The starting design is a 94-residue minibinder that lays its third and fourth helices against a bacterial alpha/beta fold hydrolase.

The target sequence, possibly just one domain of the protein: MKEKVVVDKAISLYTESFGDPAHEPIILIMGAMSSAVWWPDEFCSQLAKMGRYVIRYDHRDTGKSTSYEPGQAPYSVEELADDVVRVIDGYGLEAALLQS

The starting binder: NKLNSTKEDFEKIVEDFLKPIEKLEKKGINLSSLIEKFKKESSKAKPKTKKDLRIFILRVIILFFPSKEEGEKHIEIMKPFQDFLIKLVELENQ

Predicted starting complex, target first:
């Protein structure tokens, strides 16, 4: 497991990766609690053994990602979905995975 | 790379995920909107290549976890969703 913080301006997204960076990626997203609670290390390691580069990250206002005072969050639900693009870019992955 | 699996194999994995999720809905957990959106996404997917399946996996993850608040509402589906992801990766690897 490797840690990486993806930074875009004032946004800091805490990520953890499992497996071989040359493998096809799978991005796991978690709200409410840290991503490690929803996607335990054993589950991420299982996916990595199945040939995936697993990236697990904390939504803003969760875990070790950027957090805000109550009522001061500068983002909408749509902007949180755009954080996936920030993680994809921070890892050098192909953003075309998000377009239909 | 084309998938070695059939359309029926993908549809079975989707159906096996929906069964426990629909059971939770019948118990009163508010999942109706999520189930409807998921059914639309899965019926449109029709994955023919390994890339198609990887795109579907990412889209479903985003669908289920678009925010902190939505993630909290879906905690009861954690294990069925994990099992679903494992089955999809198994399908891709065939």
């Amino acid at each position: 497991m490797k840690e990486k913080v993806v930074v875009d301006k004032a946004i800091s997204l805490y990520t953890e990766s499992f497996g071989d960076p040359a493998h096809e990626p799978i991005i796991l997203i978690m709200g409410a609690m840290s991503s490690a609670v929803w996607w335990p290390d054993e589950f991420c390691s299982q996916l990595a053994k199945m040939g995936r580069y697993v990236i697990r990250y904390d939504h803003r206002d969760t875990g070790k990602s950027t957090s805000y005072e109550p009522g001061q969050a500068p983002y909408s639900v749509e902007e949180l979905a755009d954080d996936v693009v920030r993680v994809i870019d921070g890892y050098g992955l192909e953003a075309a995975l998000l377009q239909s | 790379n084309k998938l070695n699996s059939t359309k029926e194999d993908f549809e079975k994995i989707v159906e096996d995920f929906l069964k426990p999720i629909e059971k939770l809905e019948k118990k009163g957990i508010n999942l109706s909107s999520l189930i409807e959106k998921f059914k639309k996404e899965s019926s449109k997917a029709k994955p023919k290549t390994k890339k198609d399946l990887r795109i579907f996996i990412l889209r479903v993850i985003i669908l289920f976890f678009p925010s902190k608040e939505e993630g909290e509402k879906h905690i009861e589906i954690m294990k069925p969703f994990q099992d679903f992801l494992i089955k999809l990766v198994e399908l891709e690897n065939q």

Helix 3 runs along the target's strand residues I26 and I29, while helix 4 covers the target's W38, W39, F43, L47 and M50. Salt bridges form with target E24 and R52. Nothing here is measured in a lab: every structure and outcome is a computer prediction. Each trial alters the parent, the best design so far.

Binder L85, in helix 4, rests against target W39 and F43. What follows from L to G at position 85?

The replacement is predicted to be severely damaging, and the binder can no longer be placed reliably. Glycine probably both uncovers the two aromatic rings and loosens the helix.

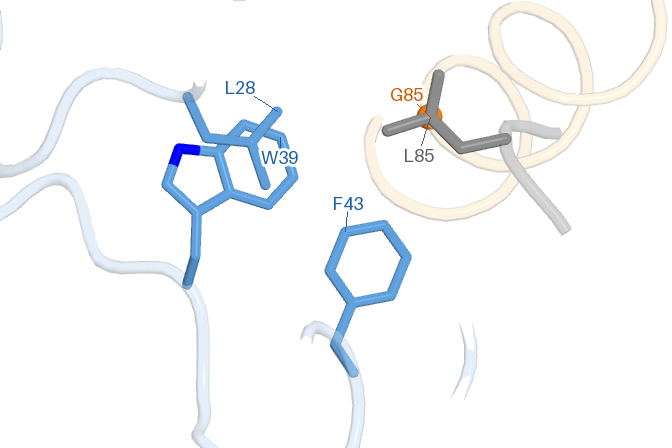
L to G at position 85, with the old side chain gray, the new residue orange, and target L28, W39 and F43 blue. Here and below, any dashes link polar atoms that lie close in one sampled model; the discussion ignores those that don't recur across predictions.

In helix 3, binder P66 only grazes target H59, V77 and L80. How does P to E at position 66 fare?

It is predicted to be advantageous and is carried forward. E66 lies against target V77 and A81, and binder F65 gains target L80. No salt bridge appears, so the benefit may come from relieving the helix of a proline.

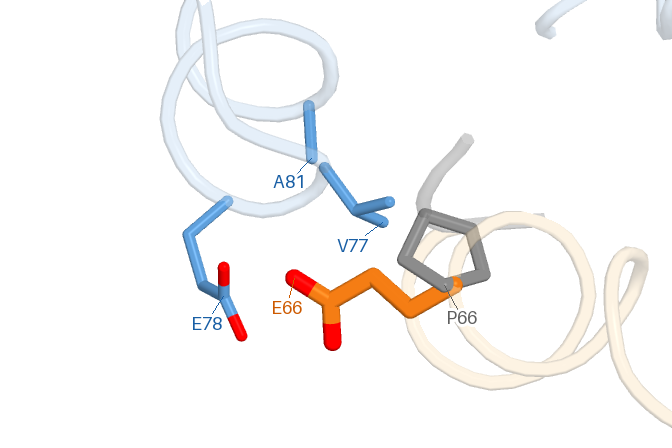
P to E at position 66, with target V77, E78 and A81.

Also in helix 3, L58 touches target L97, and I62 skims target I29, A81 and V84. What happens with L to Q at position 58 and I to R at position 62?

The pair is predicted to be advantageous, and this design becomes the parent. Q58 hydrogen-bonds to the backbone of target I27. R62 hydrogen-bonds to the backbone of target E78, leans on A81 and forms a salt bridge with D82. Both seem to satisfy polar groups that hydrocarbon side chains cannot, though neither can be credited alone.

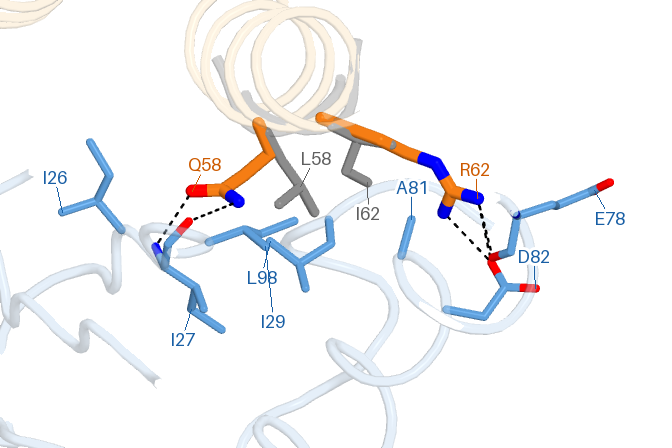
L to Q at position 58 and I to R at position 62, with target I27, E78, A81 and D82.

Binder R62 now engages target E78, A81 and D82, while F65 nestles among target I29, M30, H59, L80 and A81. What about R to D at position 62 with F to L at position 65?

Together they are predicted to be damaging. D62 merely brushes target I29, and L65 misses target M30 and H59. An acid may be repelled by target D82, and leucine probably fills less of the pocket.

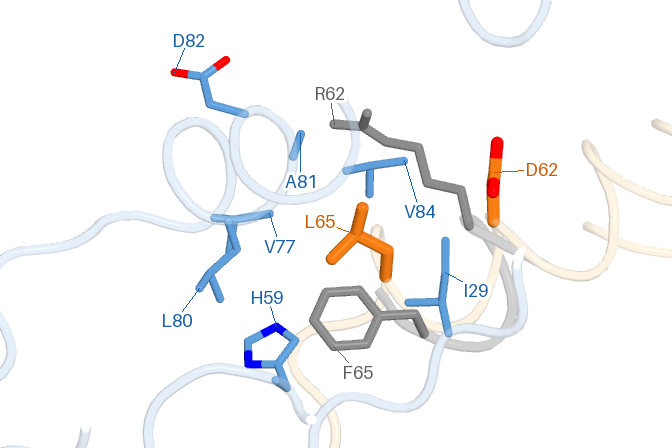
R to D at position 62 and F to L at position 65, with target I29, H59, A81 and D82.

Binder I57, in helix 3, meets target I26. Does I to F at position 57 matter?

The swap is predicted to be tolerated, with no real change, so the parent stays. F57 still meets target I26, suggesting that either hydrophobic side chain serves.

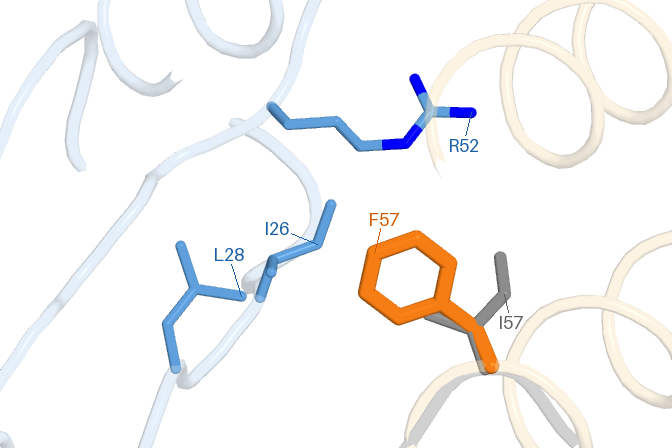
I to F at position 57, with target I26, L28 and R52.

The parent's R62 pairs with target D82, and its F65 sits between the target's I29 and L80. How do R to K at position 62 and F to Y at position 65 compare?

This combination is predicted to be damaging. K62 makes only a glancing contact with target I29, and Y65 keeps most of the pocket but loses target L80. Charge alone may not substitute for arginine's reach and hydrogen bonding, or the added hydroxyl may fit poorly.

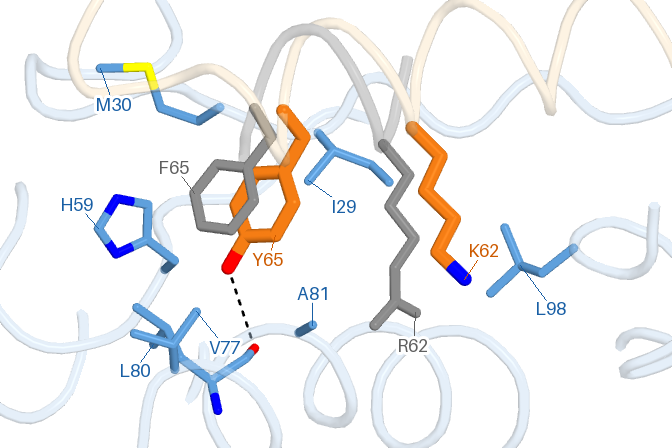
R to K at position 62 and F to Y at position 65, with target I29, M30, H59 and L80.

In helix 4, I86 contacts target F43, Q46, L47 and M50, and E92 forms a salt bridge with target R52. What comes of I to T at position 86 plus E to Y at position 92?

The result is predicted to be highly damaging, with no dependable placement of the binder. A smaller, more polar residue on the hydrophobic patch, the loss of the acid, or both could be responsible.

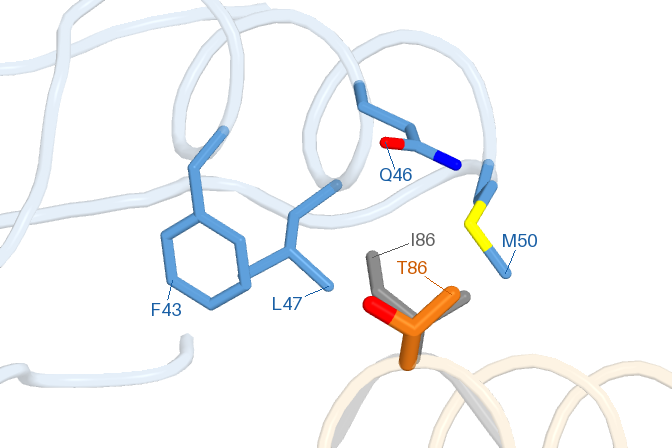
I to T at position 86, the variant overlaid on the parent's pose, with target F43, Q46, L47 and M50.

Binder I75, in helix 4, scarcely reaches target M33. What does I to P at position 75 do?

Proline is predicted to be tolerated, without gain, and is not kept. P75 lightly touches target V37. The position contributes little contact, and proline may be less disruptive this early in the helix.

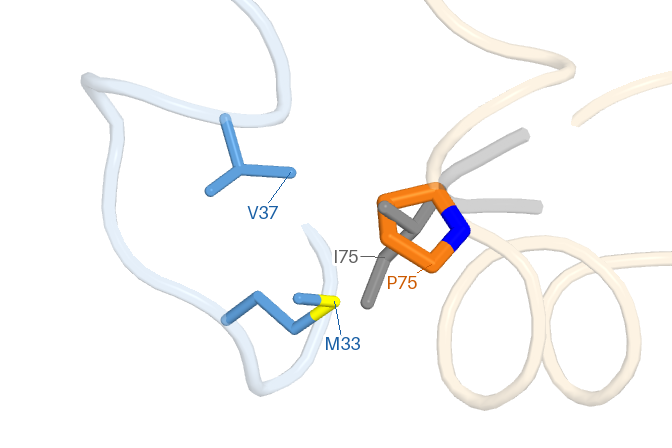
I to P at position 75, with target M33 and V37.

Near the binder's end, N93 hydrogen-bonds to the backbone of target M50. How does N to F at position 93 turn out?

It is predicted to be tolerated, about level with the parent, which remains. F93 spreads over target M50, G51 and R52, perhaps offsetting the lost hydrogen bond.

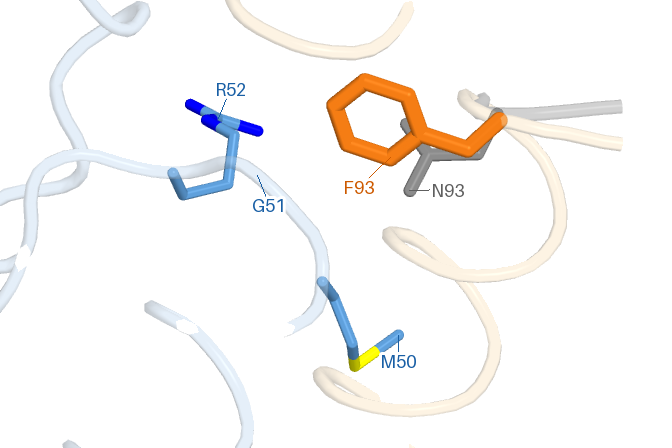
N to F at position 93, with target M50, G51 and R52.

Binder V89, in helix 4, touches target L47, M50 and R52. What is the effect of V to A at position 89?

Little changes: alanine is predicted to be tolerated but is not adopted. A89 retains only target M50, so valine's other contacts appear dispensable.

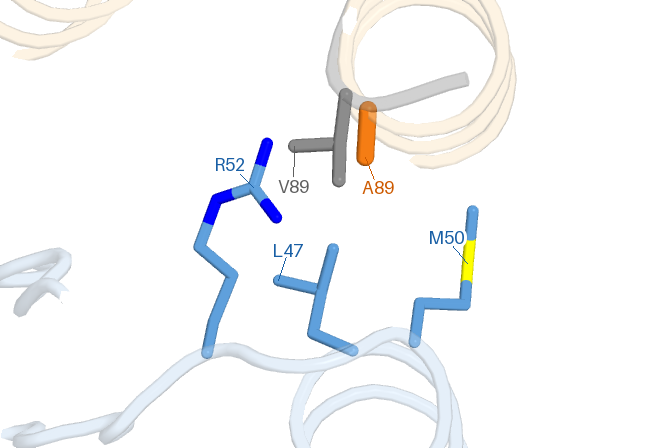
V to A at position 89, with target L47, M50 and R52.

Binder Q58 bonds to the backbone of target I27, and binder E92 pairs with target R52. What if Q to E at position 58 accompanies E to Y at position 92?

These replacements are predicted to be strongly damaging. The binder takes a different pose, with E58 pairing with target R52 and Y92 against target M50. Relocating the acid may draw the binder out of place. Y92 also appears in the strongly damaging pair with T86, but neither trial isolates it.

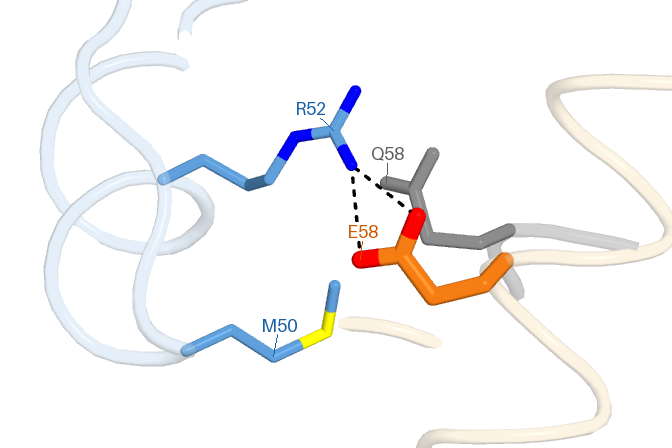
Q to E at position 58, the old binder overlaid on the new pose, with target M50 and R52.

Binder I86 fits among target F43, Q46, L47 and M50. What does I to N at position 86 do by itself?

It is predicted to be severely damaging. N86 has only faint contact with those same residues, probably because a polar amide suits this largely hydrophobic patch poorly.

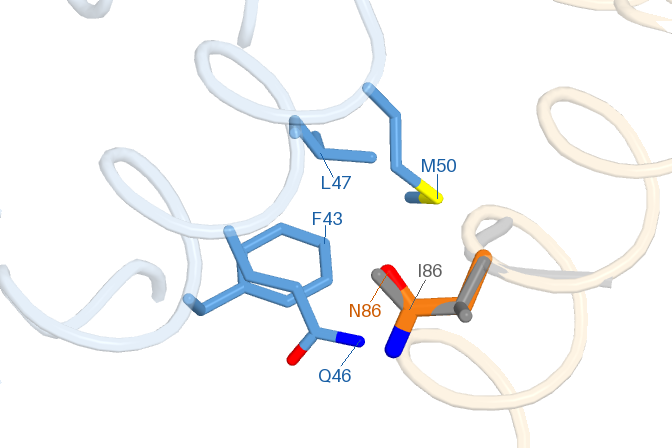
I to N at position 86, with target F43, Q46, L47 and M50.

In helix 3, R54 forms a salt bridge with target E24 near the like-charged R52, and F65 occupies the target pocket around I29 and L80. What results from R to K at position 54 and F to R at position 65?

The pair is predicted to be very damaging. K54 touches target E24 without the salt bridge, R65 keeps only target I29 and A81, and binder R62 loses its partners. A charge in the mostly nonpolar pocket is a plausible cause, though the two effects are not separated.

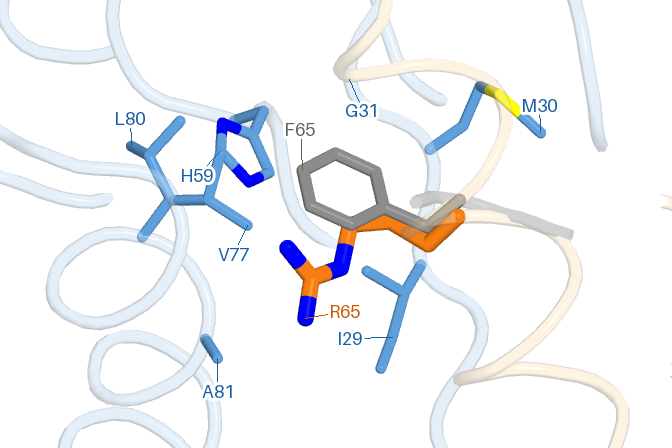
F to R at position 65, with target I29, M30, H59, L80 and A81.

With binder I86 against target F43, Q46, L47 and M50, how does I to L at position 86 fare?

Leucine is predicted to be tolerated, making no clear difference, and the parent stands. L86 holds all those contacts except M50. Given the asparagine result, hydrophobic character seems to matter more than exact shape.

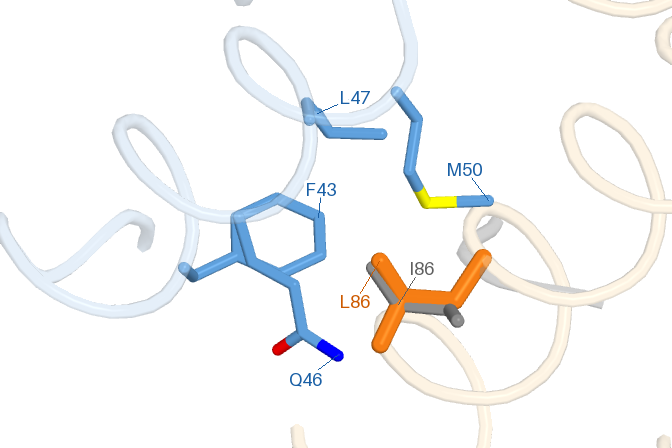
I to L at position 86, with target F43, Q46, L47 and M50.

In helix 3, I61 lies along target I26, L28 and I29, and F64 meets target W38 and W39. What about I to E at position 61 with F to Y at position 64?

The change is predicted to be damaging. E61 gains a hydrogen bond to the backbone of target I29 but leaves I26, Y64 loses target W39, and binder Q58 releases target I27. The new bond may not repay placing a charge on a hydrophobic strand, although tyrosine could share the blame.

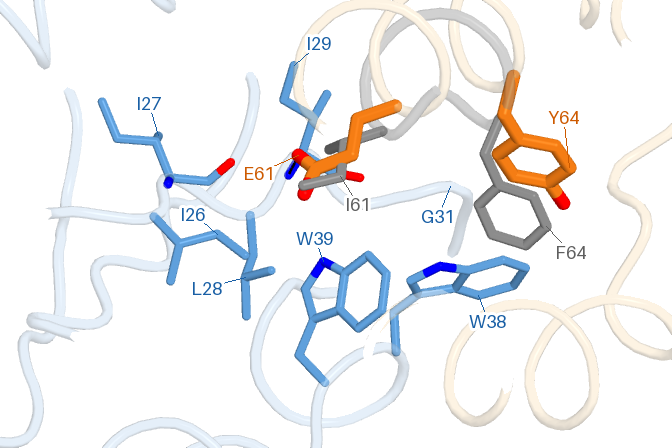
I to E at position 61 and F to Y at position 64, with target I26, I29, W38 and W39.

Binder R54 pairs with target E24, while Q82, in helix 4, bonds to the backbone of target W38 and touches W39 and F43. What follows from R to I at position 54 and Q to A at position 82?

Together they are predicted to be tolerated, roughly matching the parent, which is retained. I54 rests against target E24 and R52, and A82 keeps target F43. Neither polar link seems essential, though relieving repulsion from target R52 may mask a cost.

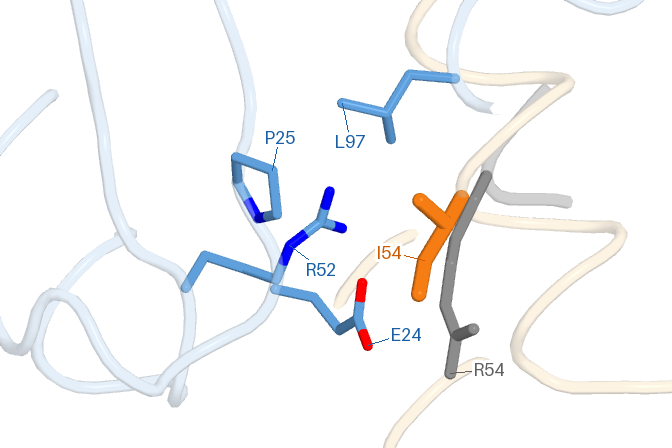
R to I at position 54, with target E24, P25, R52 and L97.

The best design overall carries L to Q at position 58, I to R at position 62 and P to E at position 66. It is predicted to be far better than the start, with a confidently modelled interface.

Its sequence: NKLNSTKEDFEKIVEDFLKPIEKLEKKGINLSSLIEKFKKESSKAKPKTKKDLRIFIQRVIRLFFESKEEGEKHIEIMKPFQDFLIKLVELENQ

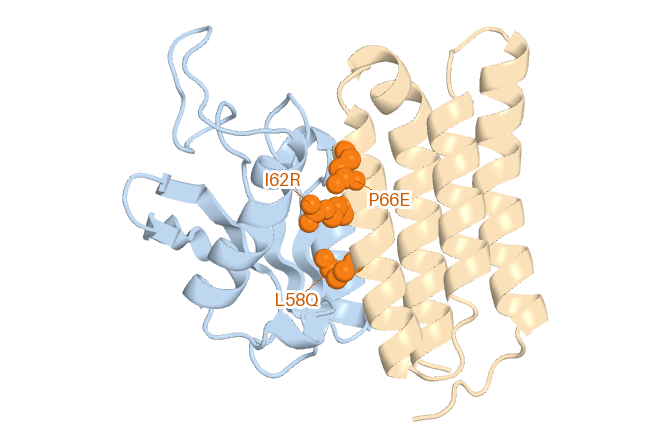
The whole final complex, target pale blue and binder pale orange, with side chains that differ from the start as orange spheres.

Against this target, the predictions favor a hydrophobic binder face with well-placed polar partners. The clearest needs are in helix 4: a residue such as leucine at 85 against target W39 and F43, and isoleucine or leucine at 86 against target F43 and L47. In helix 3, glutamate is favored over proline at 66. Paired replacements support I61 along the target strand, F64 by its tryptophans, F65 in its pocket, Q58 for the backbone of target I27, and R62 for target E78 and D82. Binder E92 is probably worth keeping opposite target R52, while binder positions 54, 57, 75, 82, 89 and 93 show some latitude. The predictions argue against glycine at 85 and polar residues at 86 and, less directly, against charges at 61 or 65 and giving up arginine at 62.